# Mutating a minibinder against a Pseudomonas LuxR family regulator

The target was a LuxR family transcriptional regulator from Pseudomonas.

Target sequence: MIKFKGLQGTKGVLADQELRTALAICSGLANKEVARALECAPGTVKKTVERIFFKLGVSSRAALVAEAFRRGLISFAYTAPASPDPHHRNNKDQHAGVLIA

Starting binder sequence: SPEFSDVNVRIYDENGRELEVVPTAVGNTLIAVIEDDDGRTIIFILRVDENGSVSISARGAKTKKRYRAEFDFVFNGRRYSETATLVQ

Folding the sequences together gives this model.
């Protein structure tokens, strides 16, 4: 179990470096930011992403994220609070960003 | 997720351009994923609770970009049409 920015990753088909890379991508990081967070070269991130694409059978970053959640490789580490008040939908989500429903 | 069917999610940037969206459903949660022009991912999270009430949130690195999301789906036999605007 690896935790990153309110997400968690479970060991499985992805190697440790691949899972850390996938977690960073799911948190919204671009490759340069992933490289910085994981303290590796940007070229290494690119190769790792290509390996994840192969292992998950996907061809885009968005598909990578969706498939990781679908398989349960990545999930939310902290359950969101109870449903927002339906009469006051101009909520600001301080954990992930500003949300107006 | 057998609870969700007829899922159609459309997400637009602030210029009205429709973005490529990858949806997936797990249990009572519908997840819709986009990639922005900077190579960042944003995850829209829609949940339907036991009372049929819908909540929508989003996760991703903060930017100054705005997105509008439209969710059309069936959950446990009931049709929903929901919208959300993300302002970062």
């Amino acid at each position: 179990m690896i935790k990153f920015k309110g997400l968690q990753g479970t060991k499985g088909v992805l190697a440790d470096q691949e899972l850390r890379t996938a977690l960073a991508i799911c948190s919204g990081l671009a490759n340069k930011e992933v490289a910085r967070a994981l303290e590796c070269a940007p070229g290494t991130v690119k190769k790792t992403v290509e390996r994840i694409f192969f292992k998950l059978g996907v061809s885009s970053r968005a598909a990578l994220v969706a498939e990781a959640f679908r398989r349960g490789l990545i999930s939310f580490a902290y359950t969101a609070p109870a449903s927002p008040d339906p009469h006051h939908r101009n909520n600001k989500d301080q954990h992930a960003g500003v949300l107006i429903a | 997720s057998p609870e969700f069917s007829d899922v159609n999610v459309r997400i637009y940037d602030e210029n009205g351009r429709e973005l490529e969206v990858v949806p997936t459903a797990v249990g009572n949660t519908l997840i819709a994923v986009i990639e922005d022009d900077d190579g960042r991912t944003i995850i829209f999270i829609l949940r339907v609770d036991e009372n049929g009430s819908v909540s929508i949130s989003a996760r991703g690195a903060k930017t100054k970009k705005r997105y509008r999301a439209e969710f059309d789906f069936v959950f446990n036999g009931r049709r929903y049409s929901e919208t959300a605007t993300l302002v970062q």

None of these binders was made or tested in a lab, so all structures and binding outcomes are computed predictions.

## Trial 1: R40N and I43N

On the binder's fourth strand, R40 lay against target G28 and A30 and formed a salt bridge with E33, while I43 touched target V65 and F69. Changing both to asparagine reduced predicted binding.

N40 and N43 hydrogen-bonded to the target backbone at A30 and C26, respectively. Those bonds probably could not repay the lost salt bridge and hydrophobic packing, and the starting sequence remained the working design.

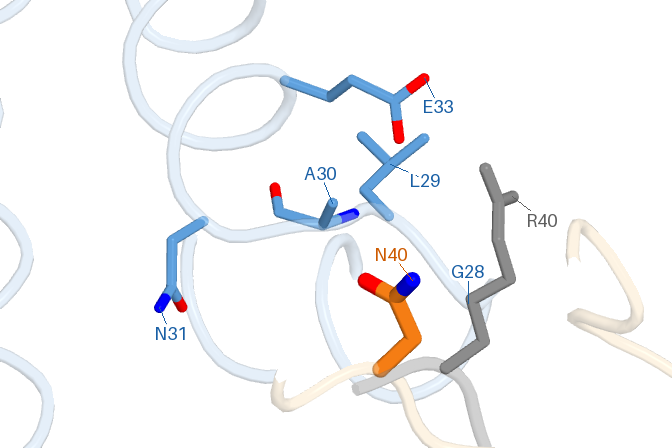
R40N near target G28, A30 and E33, with the old side chain in gray, the new one in orange and target residues in blue. Each close-up shows one of several predicted models, with close polar atoms joined by dashes; only those that persist from model to model count as bonds in the text.

## Trial 2: I42V and A58P

Binder I42, on strand 4, had no lasting target contact, and A58, on strand 5, touched target L99. With valine and proline in their places, predicted binding improved, and both entered the working design.

Neither new residue held a contact with the target. The binder shifted, bringing its I31 against target F76 and letting its R59 hydrogen-bond to the backbone of target G6, while contacts from binder A61 and V87 disappeared. The benefit may have been indirect and cannot be assigned to either mutation.

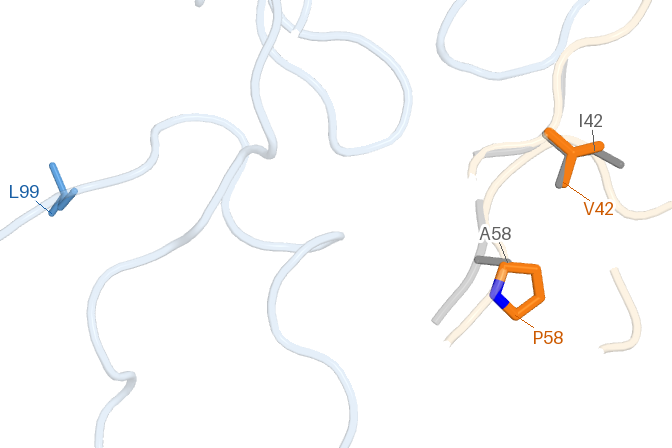
A58P and I42V, shown with target L99.

## Trial 3: I31V

I31, on binder strand 3, rested against target F69 and F76. Trimming it to valine reduced predicted binding. V31 kept neither contact, which suggests that isoleucine's extra carbon was needed to reach the aromatic rings.

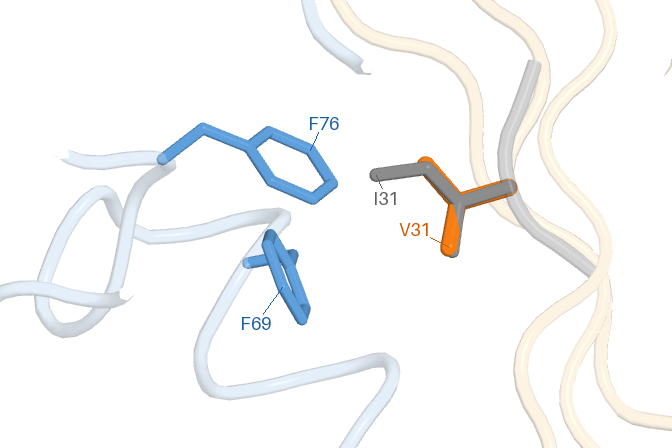
I31V beside target F69 and F76.

## Trial 4: V26E and V33A

Binder V26, on strand 2, only grazed target F69 and R70, whereas V33, on strand 3, sat against the target helix at A62, V65 and A66. Predicted binding was greatly reduced by the pair.

The new alanine no longer reached target A66, and the glutamate found no stable partner. Poorer packing on the helix is a plausible cause, though the added charge may also have mattered.

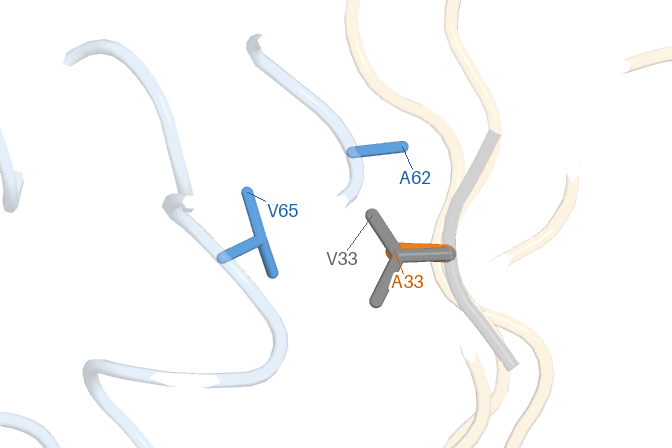
V33A with target A62 and V65, the old binder overlaid on the new pose.

## Trial 5: V22M and V33L

This trial lengthened two binder valines: V22 on strand 2, which touched target A62, A63 and A66, and V33, which touched target A62, V65 and A66. The result was a large reduction in predicted binding.

M22 lost target A66, L33 lost target A62, and binder E35 and G39 let go of target R61. The longer side chains may have kept the sheet from seating closely on the helix.

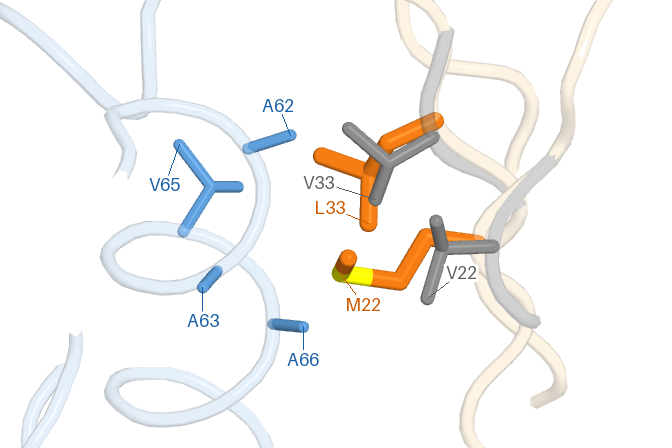
V22M and V33L with target A62, A63, V65 and A66, the old binder overlaid on the new pose.

## Trial 6: G39D and R40W

On binder strand 4, the backbone of G39 hydrogen-bonded to target R61, and R40 contacted target G28, A30 and E33. Substituting aspartate and tryptophan sharply reduced predicted binding.

D39 merely brushed target R61 despite their opposite charges, and W40 kept only A30. Binder T41 also lost its hydrogen bond to the backbone of target I25. New packing elsewhere apparently could not replace these polar links.

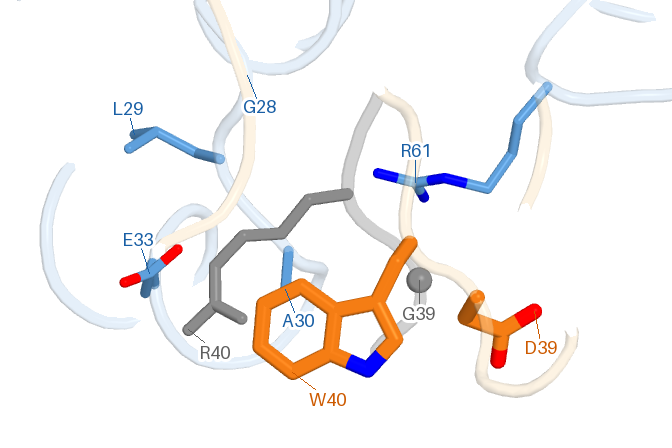
R40W and G39D among target G28, A30, E33 and R61.

## Trial 7: V22W and G60H

Tryptophan replaced binder V22, which covered target A62, A63 and A66, and histidine replaced loop residue G60, which skimmed target S27 and G28. Predicted binding was essentially unchanged, and the pair was not kept.

W22 traded target A66 for S60, while H60 stayed peripheral. Binder K62 gained a salt bridge with target E33 as R59 lost its bond to target G6. Position 22 evidently had room for bulk, and gains and losses may have cancelled.

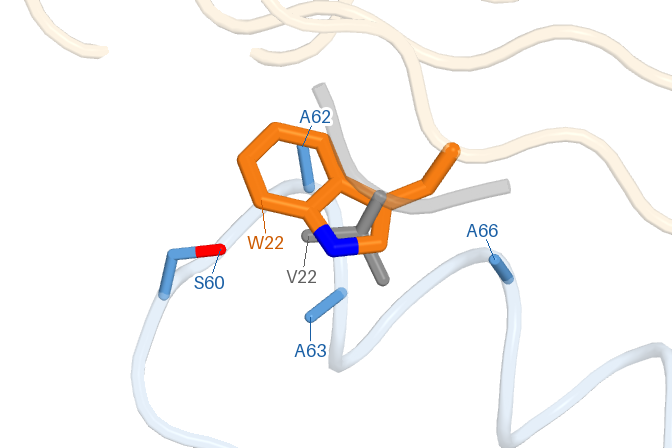
V22W next to target S60, A62, A63 and A66.

## Trial 8: E35D and I45M

Binder E35, on strand 3, leaned on target R61, and I45, on strand 4, met target F76. Together, the changes to aspartate and methionine greatly reduced predicted binding.

Both kept their partners, and D35 added packing and a hydrogen bond to the backbone of target A62. However, the contacts that binder I31 and R59 had gained in trial 2 disappeared. These changes do not readily explain so large a drop.

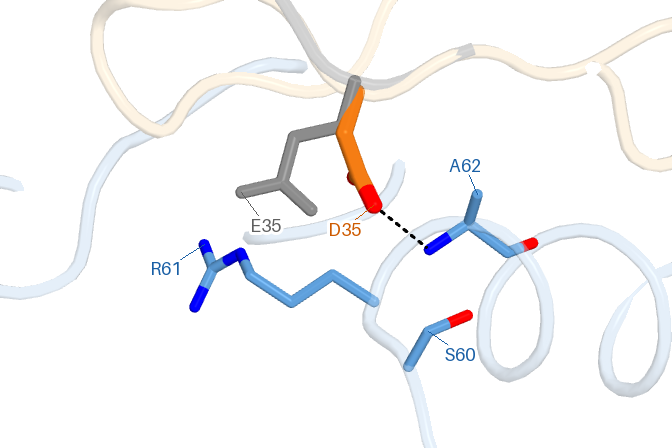
E35D with target S60, R61 and A62, the old binder superimposed on the new pose.

## Trial 9: V22L and I34H

Binder V22 touched target A62, A63 and A66, while I34, on strand 3, made only glancing contact with target A62. With leucine and histidine there, predicted binding was much reduced.

L22 lost target A62, and H34 had no consistent contact. Binder I31, V33 and R40 each gave up some packing, so the pair probably disturbed the fit across the sheet.

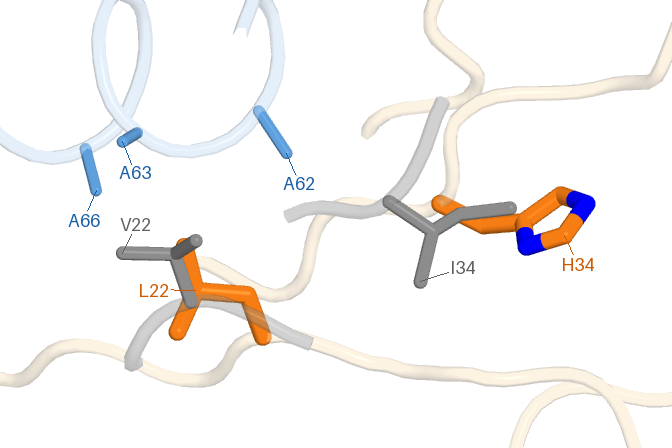
V22L and I34H near target A62, A63 and A66.

## Trial 10: V33R and R59Y

Binder V33 nestled against target A62, V65 and A66. R59, on binder strand 5, touched target F76 and hydrogen-bonded to the backbone at K5 and G6. Mutating them to arginine and tyrosine reduced predicted binding severely.

The modelled complex was too uncertain for its contacts to be read. A long, charged side chain would be expected to fit poorly on the nonpolar patch facing position 33, but the tyrosine's effect was not isolated.

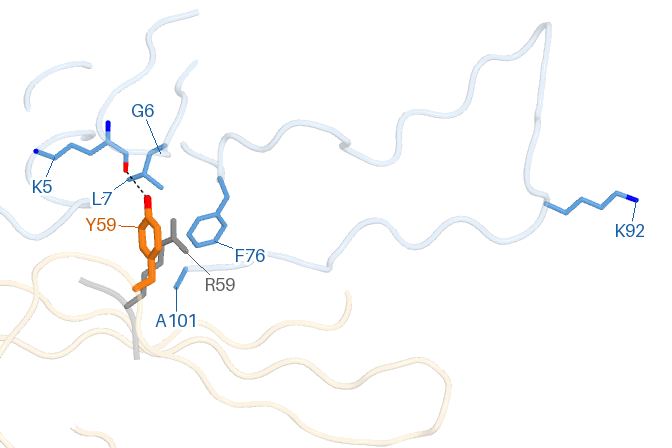
R59Y with target residues including K5, G6, L7 and F76.

## Trial 11: T24V

T24, on binder strand 2, touched target A66. Swapping its hydroxyl for a methyl group left predicted binding about the same, so threonine stayed.

V24 kept target A66 and added R70, while binder V26 and A61 also picked up contacts. The similar shapes of threonine and valine may explain the tie, and the extra contacts brought no clear benefit.

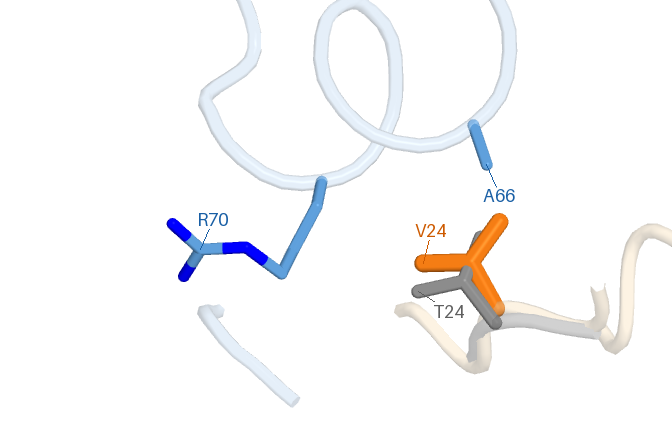
T24V with target A66 and R70, the old binder overlaid on the new pose.

## Trial 12: V22L and A61S

Leucine again replaced binder V22, over target A62, A63 and A66. Serine replaced binder A61, a loop residue in light contact with target S27 and G28. A large reduction in predicted binding followed.

S61 hydrogen-bonded to target E33 and the G28 backbone, but L22 lost target A66. Binder E35 and R40 lost packing, and T41 lost its bond to target I25. The new bonds seem to have been worth less than the arrangement they replaced.

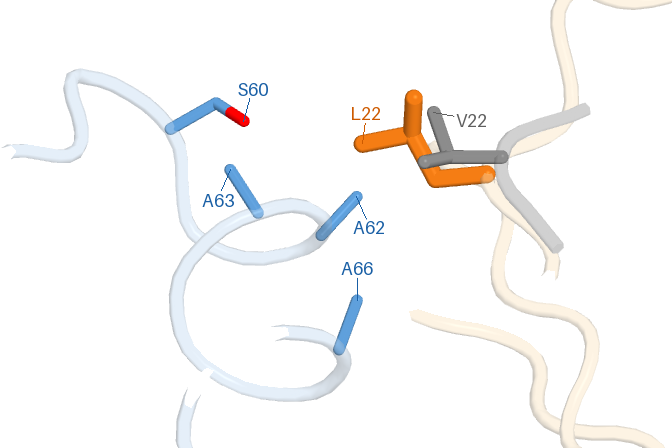
V22L with target S60, A62, A63 and A66, the old binder superimposed on the new pose.

## Trial 13: V22R and I45E

Two hydrophobic binder residues became charged: V22, facing target A62, A63 and A66, and I45, facing target F76. Predicted binding was reduced.

R22 lost target A66, E45 stayed against target F76, and binder T41 lost its hold on target I25 and R61. Charged groups are costly to pull out of water onto nonpolar surfaces, which could apply at either site.

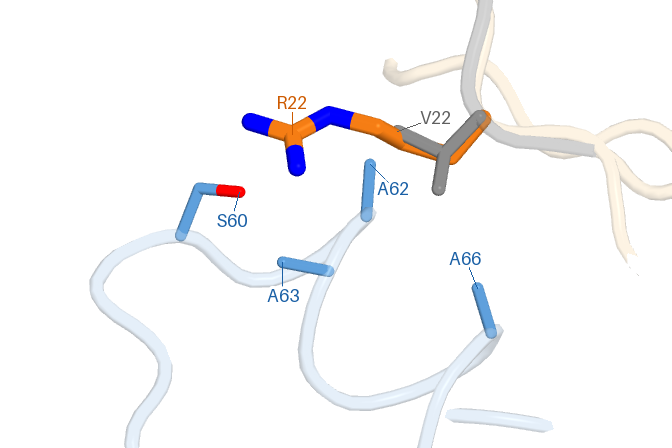
V22R with target S60, A62, A63 and A66, the old binder overlaid on the new pose.

## Trial 14: V33L

This time binder V33, seated on target A62, V65 and A66, became leucine with no accompanying mutation. That alone greatly reduced predicted binding.

L33 touched target A62 and V65 but not A66, and the binder adopted a different pose. Alanine and arginine here had also accompanied large losses, so the site probably needed valine's particular size and branching.

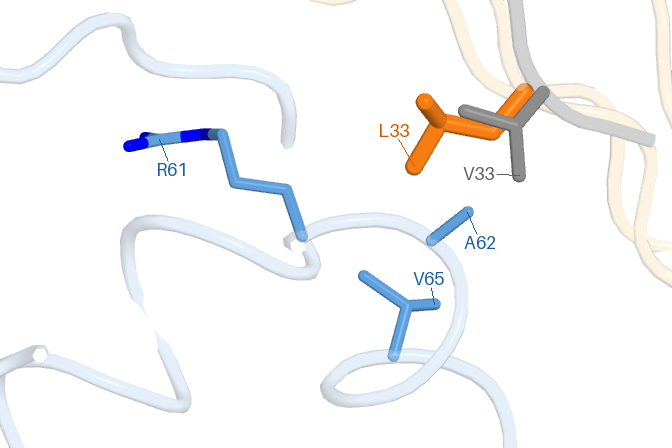
V33L with target R61, A62 and V65, the old binder superimposed on the new pose.

## Trial 15: G60L and A61L

Binder loop residues G60 and A61 both lay at the fringe of target S27 and G28. Turning both into leucine left predicted binding roughly unchanged, and the working design stayed as it was.

L60 made no lasting contact, L61 remained marginal, and binder R59 lost its bond to target G6. The added hydrophobic bulk apparently found little to rest on.

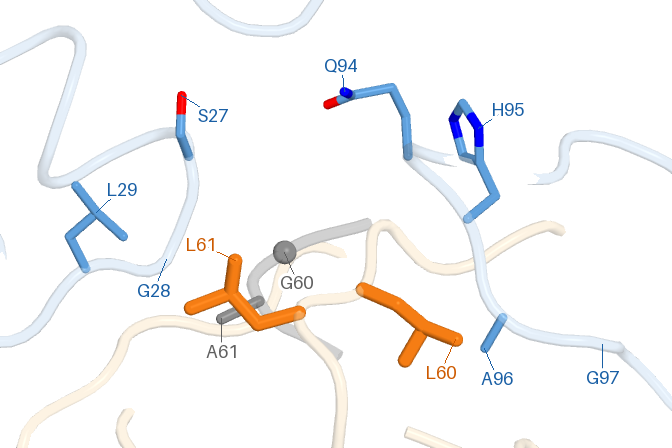
A61L and G60L with target residues including S27, G28 and L29, the old binder overlaid on the new pose.

## Trial 16: T24Y and G39L

Tyrosine replaced binder T24, which touched target A66, and leucine replaced G39, whose backbone bonded to target R61. Predicted binding was strongly reduced.

Y24 spread across target A66, F69 and R70, but L39 lost the backbone bond, and binder V22, V33 and R40 each shed packing. Both replacements of G39 lost that bond, hinting that glycine suited the local geometry, although neither was tried alone.

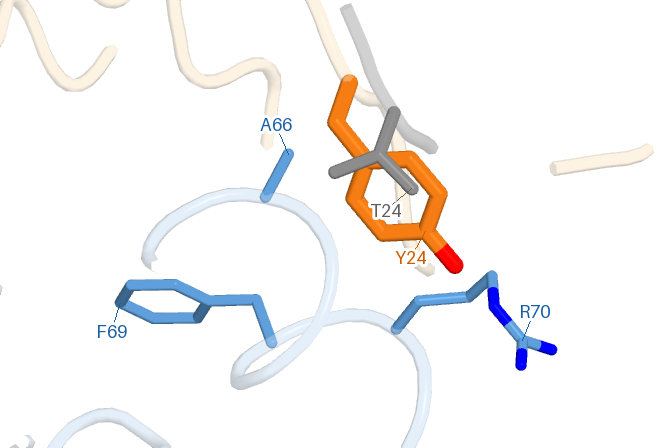
T24Y beside target A66, F69 and R70.

## Trial 17: R59F

Binder R59 hydrogen-bonded to the target backbone at K5 and G6 and lay against F76. Phenylalanine in its place improved predicted binding and joined the working design.

F59 gave up the hydrogen bonds and settled against target L7 and F76. Nearby, binder A61 gained a backbone-to-backbone hydrogen bond with target S27 and contact with G28. An aromatic ring probably suited this hydrophobic patch better than a flexible, charged side chain.

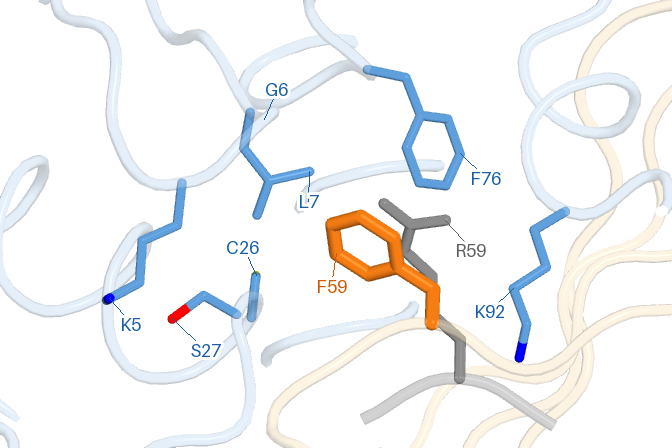
R59F among target residues including K5, G6, L7, S27 and F76.

## Trial 18: T24V

Binder T24, still touching target A66, was changed to valine in the new working design. Predicted binding was again about unchanged, and the mutation was not retained.

V24 added target R70 as before, and binder I43 reached target C26. The repeat suggests that the threonine hydroxyl mattered little.

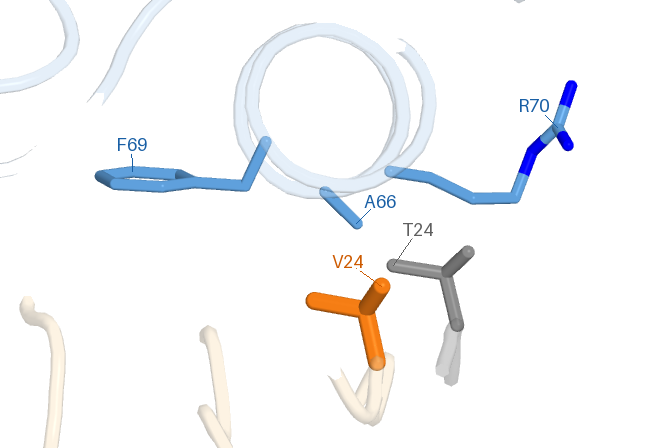
T24V near target A66, F69 and R70.

## Trial 19: I45Y

Binder I45, resting on target F76, became tyrosine. There was no appreciable change in predicted binding, so isoleucine remained. Y45 touched the same target residue, its ring presumably supplying comparable nonpolar surface.

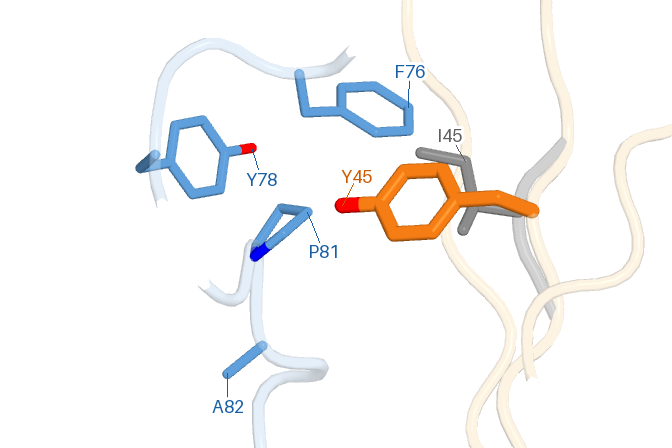
I45Y with target F76, Y78, P81 and A82, the old binder superimposed on the new pose.

## The final design: I42V, A58P and R59F

The best design came from trial 17 and carried I42V, A58P and R59F. Its predicted binding was greatly improved over the start, and its interface was modelled with confidence. Binder R47 now hydrogen-bonded to target Y78, while the starting contacts with the target's C-terminal tail were gone.

Final binder sequence: SPEFSDVNVRIYDENGRELEVVPTAVGNTLIAVIEDDDGRTVIFILRVDENGSVSISPFGAKTKKRYRAEFDFVFNGRRYSETATLVQ

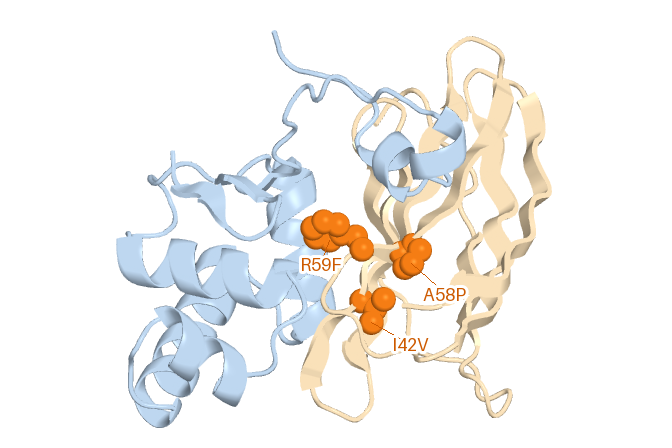
The whole final complex, with the target in pale blue, the binder in pale orange and side chains that differ from the start as orange spheres.

## What this target wants from a binder

The predictions favored a sheet whose hydrophobic face fitted closely against the target helix around A62, V65, A66 and F69. The clearest preferences were for valine at binder position 33 and isoleucine at 31, where adding or removing a carbon, respectively, was costly. Binder V22, T24, I43 and I45 completed that face. Against target L7 and F76, phenylalanine was favored over arginine at binder position 59. V42 and P58 were favored as a pair, without steady target contacts of their own.

The better designs also preserved a polar edge: binder G39 bonded to target R61, R40 paired with target E33, and T41 bonded to the backbone of target I25, with binder E35 resting on R61. Support for these residues came from paired mutations and contact patterns, so their individual worth is less certain.

There was latitude, but no predicted gain, for valine at binder position 24, tyrosine at 45, leucines at 60 and 61, and tryptophan at 22 alongside histidine at 60. The predictions argued against resizing position 33 or shortening 31 and, more tentatively, against replacing G39, using leucine at 22, or adding charged or strongly polar side chains to the hydrophobic face. New contacts alone were a poor guide, since several designs gained hydrogen bonds or packing while their predicted binding fell.